# Reviewing a minibinder interface against a MarR family regulator

The site on this MarR family transcriptional regulator from Desulfobacterales posed a mixed chemical problem. Its helices presented nonpolar side chains among acidic and basic ones, so a binder had to cover a greasy surface while accommodating charges that are costly to remove from water.

Target sequence: MDIVMTSHVSEIKPGKIIHNLFLEVFALHDVLFGIMDKVHEQAGLATSQHKVILVLTHTGPVTVPDIADRLGVSRQFVQTVCNQLSSRGFLQFIDNPRHKRSKLAVLTDPGRTAFQAAQQKENEIIERALPDLDPEKTAQACRLLKTIRQSLPSG

Starting minibinder, 79 residues: SDEDPVFRAMRLYKLAFEFADLAADAGERLSPEEFDEAALRYARENGLEPEDEEERRDFERAFARARKRYLRLLAANEQ

Structure prediction before any mutation:
């Protein structure tokens, strides 16, 4: 019969399609790292400040070493970022009830509000840059990427 | 420049990665230095040139990232 009726003719193999997806993911990752610092700064929070606040939003009050462990960076770096946030009134340090020598970093109400405002501005910037993206297709892509990540072995 | 810095960075990355794709599709074999020179020429042809030393470093980072894309595409094409 017609060779066109088989999956072997003019067909891109599933492995090739997945490999092409990975090539786009690597490219997108590098592009995002090149521009997102500027997006975050324009939106009102540096990338490092954004990351620390995100940890605190998820965990609640924790120590600087706990934040550093979660972010995979030095305690010294996290302390600097927390001090920046504290000077802006977005974070405060309180005594640890069980360990008087350790302090808990706590997100303030102004810090939560500033983070939400920054996220809204980031979204507006992204929407202006990508006005034609289909929300349903974008959500499908997010689910696919999550599935792939969860299916890969972790060491 | 009065251009929004975020949109300017997006233009830079768009042009750098367009060049990477064009060079890989053409099968061009470029040293890192040749790639960066050609990528800068492509950006200039599209109206984008670094305005100061800080932005020159932004261009260099974008070109280094685009070069990684180009090398991956060349490798995939040779399979």
């Amino acid at each position: 019969m017609d060779i066109v009726m088989t999956s072997h003719v003019s067909e891109i193999k599933p492995g090739k399609i997945i490999h092409n997806l990975f090539l786009e993911v690597f490219a997108l990752h590098d592009v995002l790292f090149g521009i997102m610092d500027k997006v975050h700064e324009q939106a009102g929070l540096a990338t490092s400040q954004h990351k620390v606040i995100l940890v605190l939003t998820h965990t609640g009050p924790v120590t600087v070493p706990d934040i550093a462990d979660r972010l995979g960076v030095s305690r010294q770096f996290v302390q600097t970022v927390c001090n920046q946030l504290s000077s802006r009134g977005f974070l405060q340090f309180i005594d640890n009830p069980r360990h008087k020598r350790s302090k808990l970093a706590v997100l303030t109400d102004p810090g939560r509000t500033a983070f939400q405002a920054a996220q809204q501005k980031e979204n507006e910037i992204i929407e202006r840059a990508l006005p034609d993206l289909d929300p349903e297709k974008t959500a499908q892509a997010c689910r696919l990427l999550k599935t792939i990540r969860q299916s890969l072995p972790s060491g | 420049s009065d251009e929004d810095p975020v949109f300017r960075a997006m233009r830079l990355y768009k042009l750098a990665f367009e060049f990477a794709d064009l060079a890989a599709d053409a099968g061009e074999r470029l040293s890192p230095e040749e790639f960066d020179e050609a990528a800068l020429r492509y950006a200039r042809e599209n109206g984008l040139e670094p305005e100061d030393e800080e932005e020159r470093r932004d261009f260099e980072r974008a070109f280094a990232r685009a070069r990684k894309r180009y090398l991956r595409l060349l490798a995939a094409n040779e399979q």

The binder's first helix lay against target Ala27, Val31, Gly34, Ile35, Lys38 and Val39, and also reached Arg128 and Ala129. Its third helix met target Leu23 and faced the charges of Glu24, Asp30 and Lys38. Every structure and binding outcome here was computed, and none was measured. Each trial made one or more replacements in the incumbent, the best design up to that point.

## Trial 1: V6I/Y13T

V6I/Y13T was predicted to weaken binding greatly. In the binder's first helix, Val6 had rested against target Lys38, Val39 and Gln42, while Tyr13 covered target Val31, Gly34 and Ile35. The variant could not be placed reliably on the target, and this trial alone could not separate added bulk at one position from the lost ring at the other.

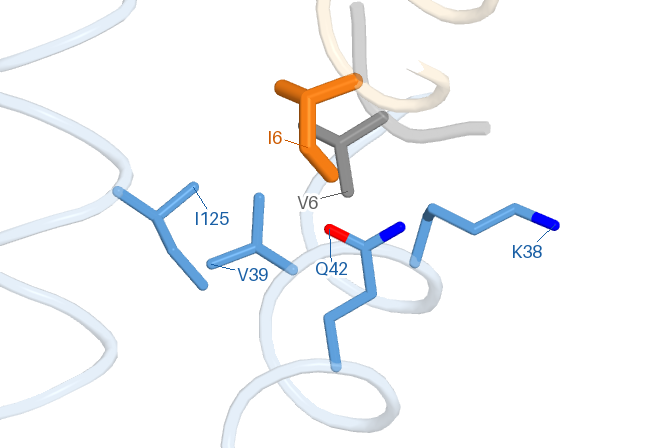
V6I, with the old side chain in gray, the new one in orange, and target Lys38, Val39, Gln42 and Ile125 in blue. In every panel, a dashed line is a polar contact in that particular model; the description keeps to bonds found in a majority of the models.

## Trial 2: Y13I

Y13I was expected to reduce affinity sharply. The binder's Tyr13 had spanned target Val31, Gly34 and Ile35, and isoleucine yielded no dependable complex. Glycine leaves a shallow hollow on a helix, which a flat ring may cover better than a shorter, branched side chain.

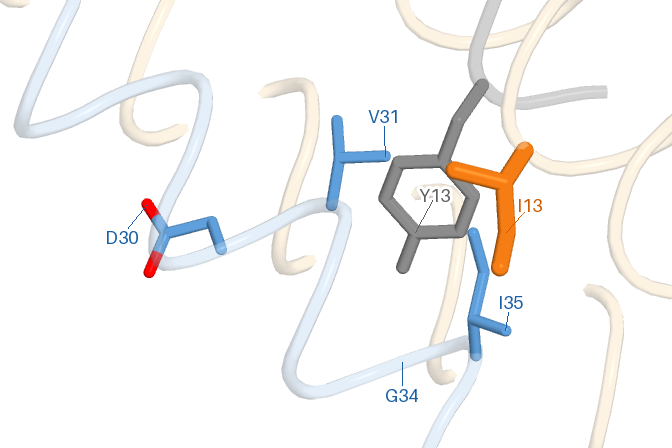
Y13I beside target Val31, Gly34 and Ile35.

## Trial 3: R69E

The charge reversal R69E was predicted to weaken binding severely. From the binder's third helix, Arg69 had formed a salt bridge with target Glu24, hydrogen-bonded to the Leu23 backbone and leaned on Ala27. The new arrangement was uncertain, but glutamate cannot ordinarily donate that hydrogen bond and would probably repel Glu24.

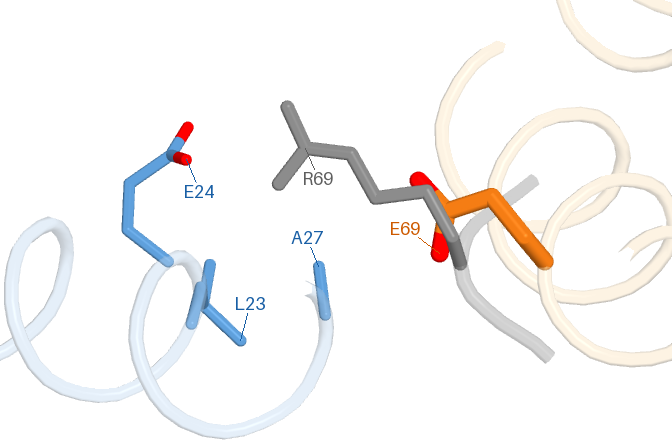
R69E with target Leu23, Glu24 and Ala27.

## Trial 4: F17Y

With F17Y, expected affinity fell steeply. Phe17, in the binder's first helix, had sat against target Ala27 and Val31, whereas the variant had no trustworthy bound position. Tyrosine adds only a hydroxyl, which suggested that this nonpolar patch lacked either room or a hydrogen-bonding partner for it.

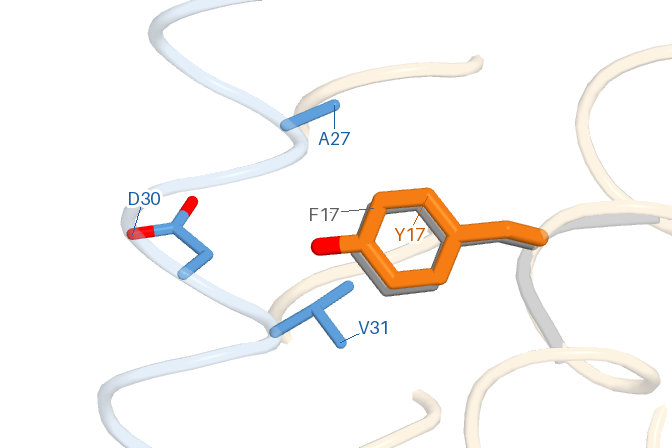
F17Y near target Ala27, Asp30 and Val31.

## Trial 5: R72H

R72H was predicted to strengthen binding, and the variant became the incumbent. Arg72, in the binder's third helix, had contacted target Leu23 and Phe26 and formed a salt bridge with Asp30. Histidine kept only Leu23, so the contacts did not explain the gain. They did show that a design could give up a salt bridge and still rank higher.

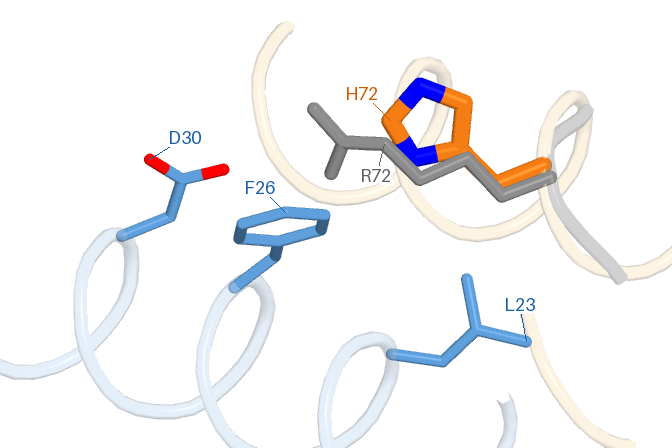
R72H alongside target Leu23, Phe26 and Asp30.

## Trial 6: F7E/L73F

Together, F7E/L73F were expected to reduce affinity far below the incumbent's. The binder's Phe7 had lain against target Arg128 and Ala129, while its Leu73 only grazed target Leu23. No reliable complex emerged. Trading a first-helix ring for a charge may have cost nonpolar packing, but the bulkier third-helix residue could also have contributed.

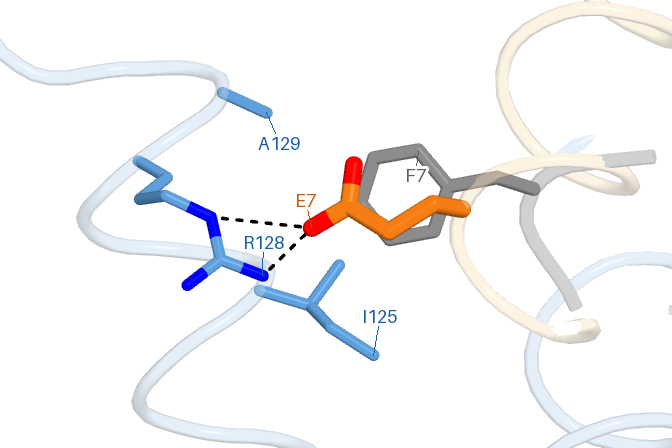
F7E with target Ile125, Arg128 and Ala129.

## Trial 7: D58E/R69W

D58E/R69W, both in the third helix, was predicted to weaken binding drastically. The binder's Asp58 had paired with target Lys38, and its Arg69 with target Glu24. The variant could not be positioned with confidence. Glutamate preserved the former charge while tryptophan removed the latter, making R69W the likelier cause, although it was not tested alone.

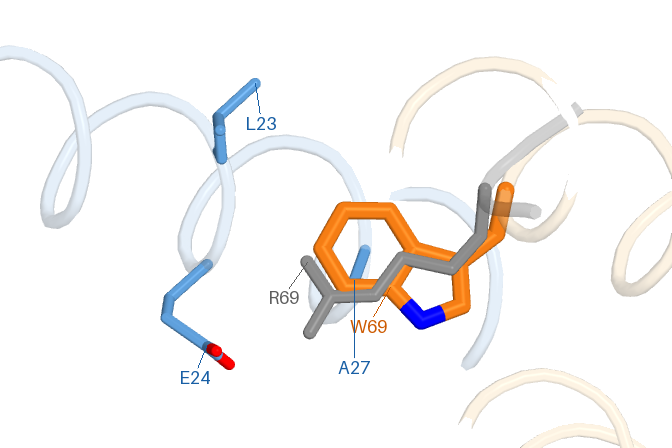
R69W beside target Leu23, Glu24 and Ala27.

## Trial 8: R69V

A large reduction in affinity was expected from R69V. No credible bound structure was obtained, and valine could reproduce neither arginine's salt bridge to target Glu24 nor its hydrogen bond to the Leu23 backbone. Acidic, aromatic and small nonpolar variants had all fared poorly, pointing to a need for a long, positive hydrogen-bond donor.

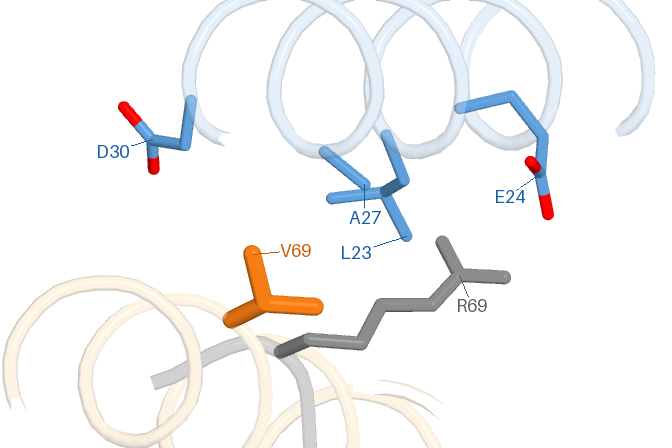
R69V near target Leu23, Glu24, Ala27 and Asp30.

## Trial 9: E28L/H72L

E28L/H72L was predicted to strengthen binding greatly, and both replacements were carried forward. Binder position 28, in a loop, made no persistent target contact before or after. At position 72, histidine had pressed against target Leu23, which leucine merely brushed. These contacts offered no explanation for so large a gain, and neither replacement could be credited separately.

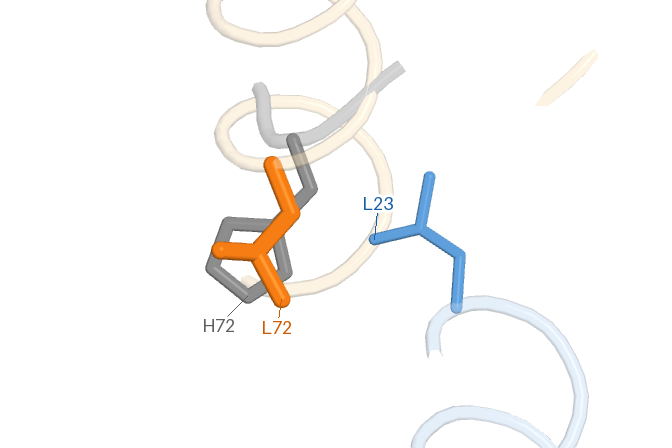
H72L next to target Leu23.

## Trial 10: D4K

D4K left predicted binding essentially unchanged and was not adopted. In a binder loop, Asp4 had hydrogen-bonded to target Gln42 and, in this incumbent, formed a salt bridge with Arg128. Lysine simply rested against Gln42, while the binder's Phe7 exchanged target Ala129 for Ile125. The polar contacts apparently mattered little, or the repacking offset their loss.

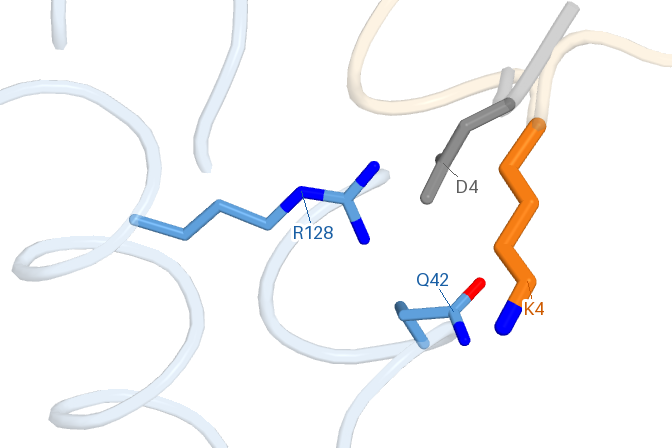
D4K with target Gln42 and Arg128.

## Trial 11: A9L

A9L was expected to enhance affinity and entered the incumbent. In the binder's first helix, Ala9 had reached only target Lys38. Leucine retained that contact and extended to Ile35, plausibly burying more of the nonpolar surface already bordered by the binder's Met10 and Tyr13.

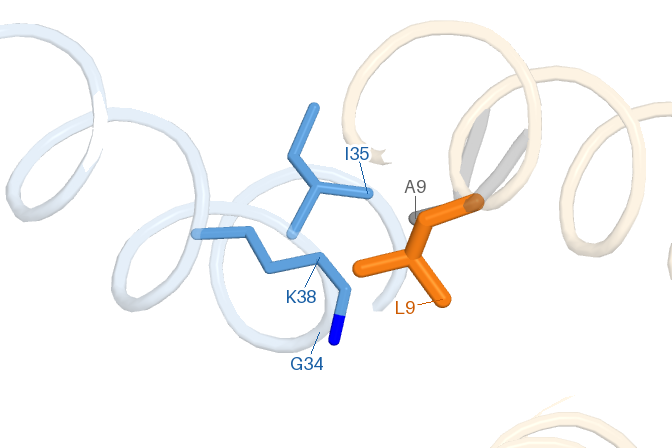
A9L beside target Gly34, Ile35 and Lys38.

## Trial 12: V6Q

Binding was predicted to weaken substantially with V6Q. The binder's Val6 had nestled among target Lys38, Val39 and Gln42, but glutamine contacted Ile125 instead. Elsewhere, binder Met10 also reached Ile125, binder Asp4 lost its hydrogen bond to Gln42, and binder Arg61 approached the like-charged Lys38. The longer polar side chain seemed to have shifted this end of the interface.

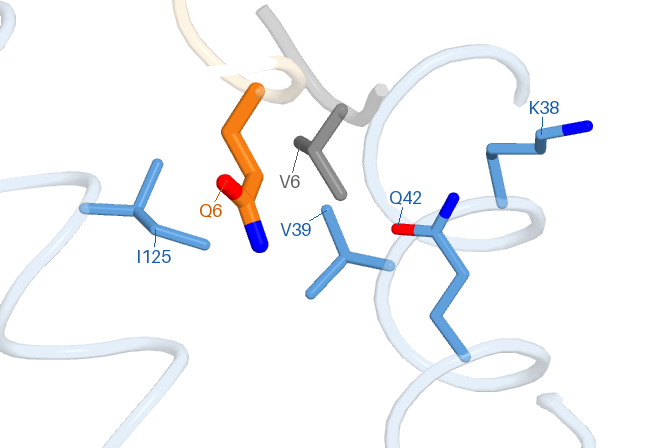
V6Q among target Lys38, Val39, Gln42 and Ile125.

## Trial 13: L9F

L9F was expected to reduce affinity by a wide margin. Phenylalanine touched the same target residues as leucine, Ile35 and Lys38, so the contacts alone did not account for the loss. Since leucine outranked both alanine and phenylalanine, the space may have suited a medium, flexible side chain better than a small one or a rigid ring.

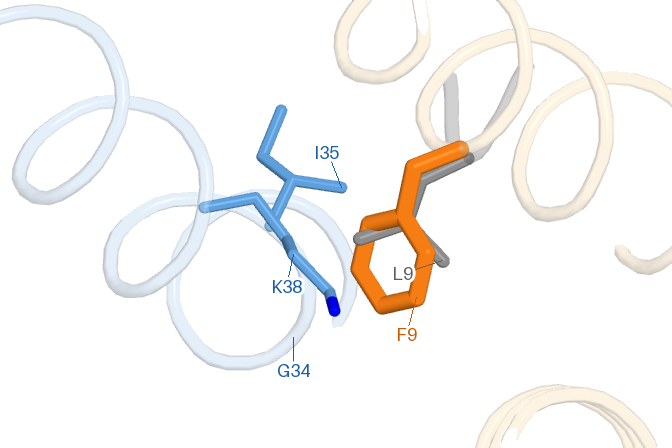
L9F with target Gly34, Ile35 and Lys38.

## Trial 14: F7K/E54L

The pair F7K/E54L was predicted to weaken binding. The binder's Phe7 had contacted target Arg128 and Ala129, and Glu54, in its third helix, had skimmed target Lys38. Neither new residue held a lasting contact, and binder Asp4 lost its salt bridge to Arg128. Lysine was plausibly a poor neighbor for that arginine, though the replacements were not separated.

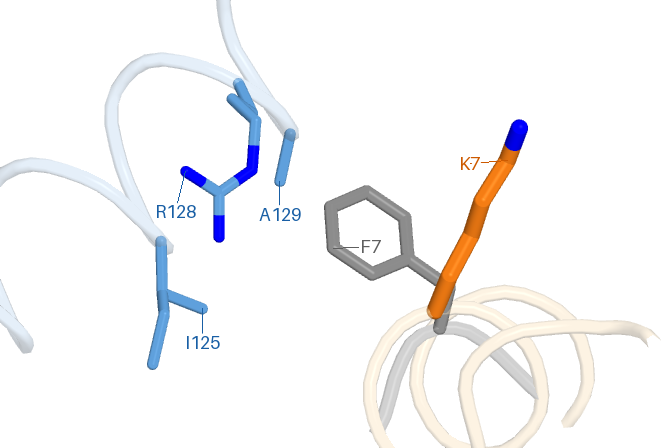
F7K near target Ile125, Arg128 and Ala129.

## Trial 15: D58E

D58E made no appreciable difference to expected affinity, so the incumbent kept aspartate. Either acid formed the salt bridge with target Lys38, whose flexible side chain presumably accommodated the extra methylene. This tolerance supported R69W as the main liability in trial 7, although the incumbent had changed since then.

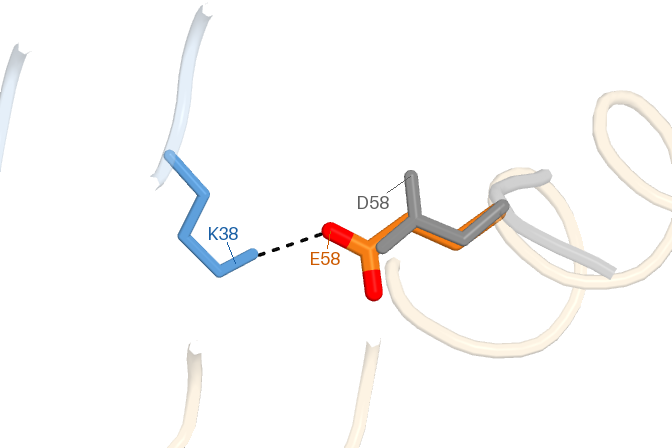
D58E beside target Lys38.

## Trial 16: F17L

F17L was predicted to weaken binding markedly. Leucine still met target Ala27 but no longer reached Val31, and the binder's Tyr13 lost contact with target Ile35. Taken with F17Y, this suggested that the position needed both the reach of a ring and an entirely nonpolar tip.

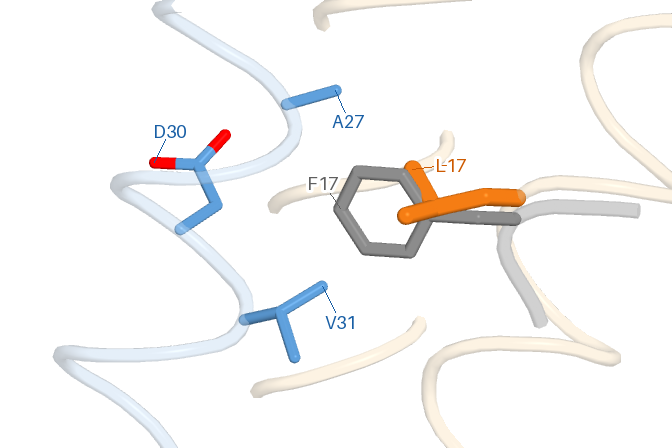
F17L with target Ala27, Asp30 and Val31.

## Trial 17: L73F

On its own, L73F was expected to reduce affinity. The binder's Leu73 had made glancing contact with target Leu23, and phenylalanine maintained none. So marginal a contact hardly explained the decline, but the outcome cautioned against assigning all of the loss in trial 6 to F7E.

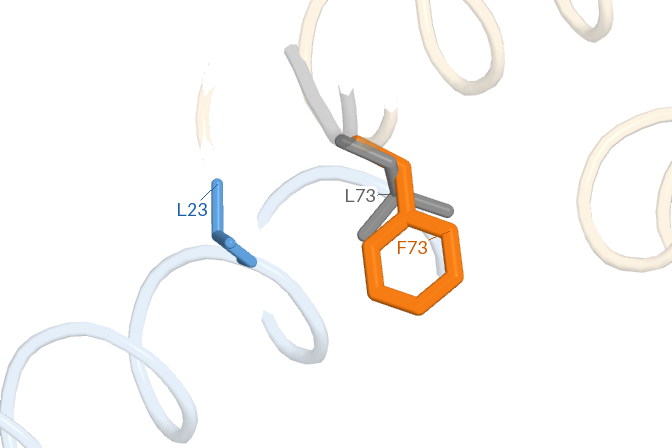
L73F near target Leu23.

## Trial 18: Y13S

Y13S was predicted to weaken binding greatly. Serine kept none of tyrosine's contacts with target Val31, Gly34 and Ile35. The binder's Leu9 lost target Ile35 and its Phe7 lost Ala129, while its Val6 and Phe7 gained target Ile125 and its Asp4 switched from target Arg128 to Lys121. The ring thus appeared to help seat the whole first helix, consistent with the isoleucine and threonine variants.

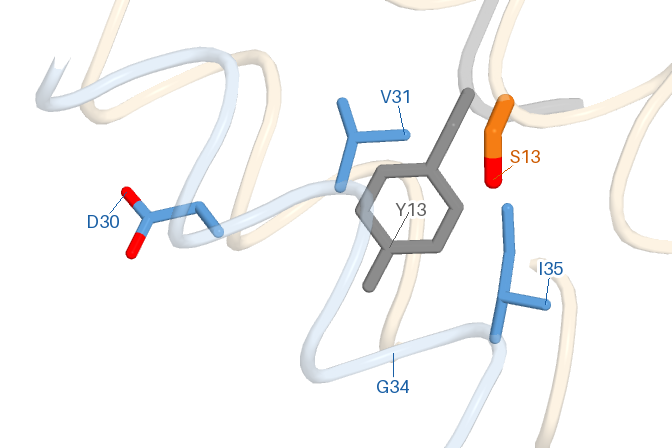
Y13S alongside target Val31, Gly34 and Ile35.

## Trial 19: E54D

Expected affinity stayed about level with E54D, and the incumbent stood. The binder's Glu54 had only brushed target Lys38, and the shorter aspartate made no consistent contact. That peripheral interaction probably contributed little.

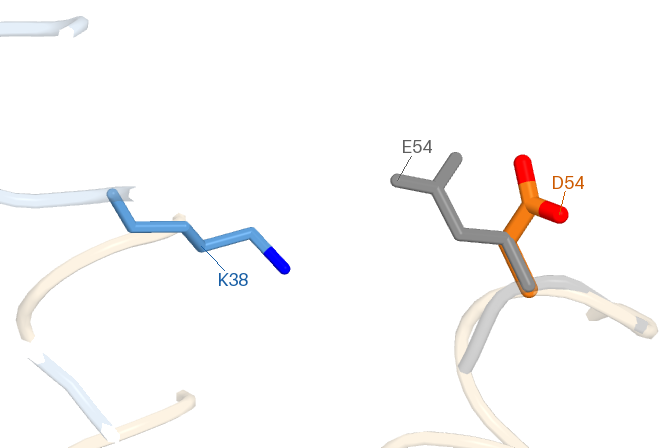
E54D with target Lys38.

## The resulting design

The best design carried A9L/E28L/R72L, with position 72 having passed through histidine. It was predicted to bind far more strongly than the starting design. Its interface was modelled with confidence, and in this complex the binder's Leu72 rested against target Leu23.

Final sequence: SDEDPVFRLMRLYKLAFEFADLAADAGLRLSPEEFDEAALRYARENGLEPEDEEERRDFERAFARARKRYLLLLAANEQ

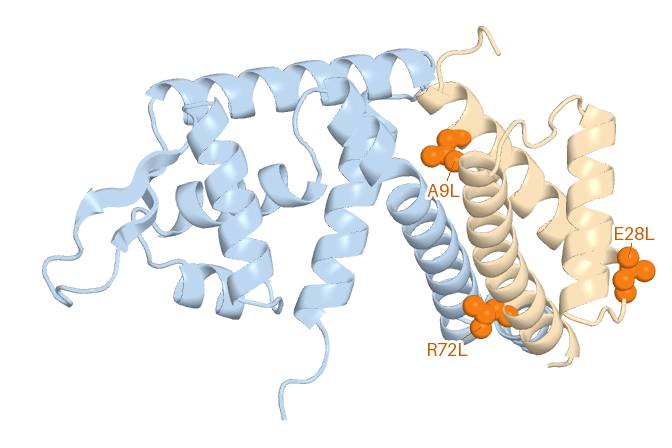
The whole final complex, with the target in pale blue, the binder in pale orange and the side chains that differ from the start as orange spheres.

## What this target wants from a binder

The predictions favored a closely fitted, largely nonpolar face on the binder's first helix. At its center were Tyr13, over target Val31, Gly34 and Ile35, and Phe17, over target Ala27 and Val31. Compact Val6 and medium-sized Leu9 suited the surface around target Lys38. The binder's Phe7 and Met10 extended the face to target Ala129, although Phe7 was replaced only in paired trials and Met10 was never varied.

On the third helix, the predictions favored Arg69, which engaged target Glu24 and the Leu23 backbone. Either acid served at binder position 58, opposite target Lys38. The binder's Arg65 and Lys68 contacted target Asp30 but went untested. Position 72 did not need its salt bridge, and leucine there was supported only jointly with Leu28. Positions 4 and 54 tolerated lysine and aspartate, respectively.

The changes to avoid, on these predictions, were removing the ring at binder position 13, shrinking or hydroxylating Phe17, replacing Arg69, placing a long polar residue at position 6, and introducing phenylalanine at position 9 or 73. A charge at position 7 was also suspect.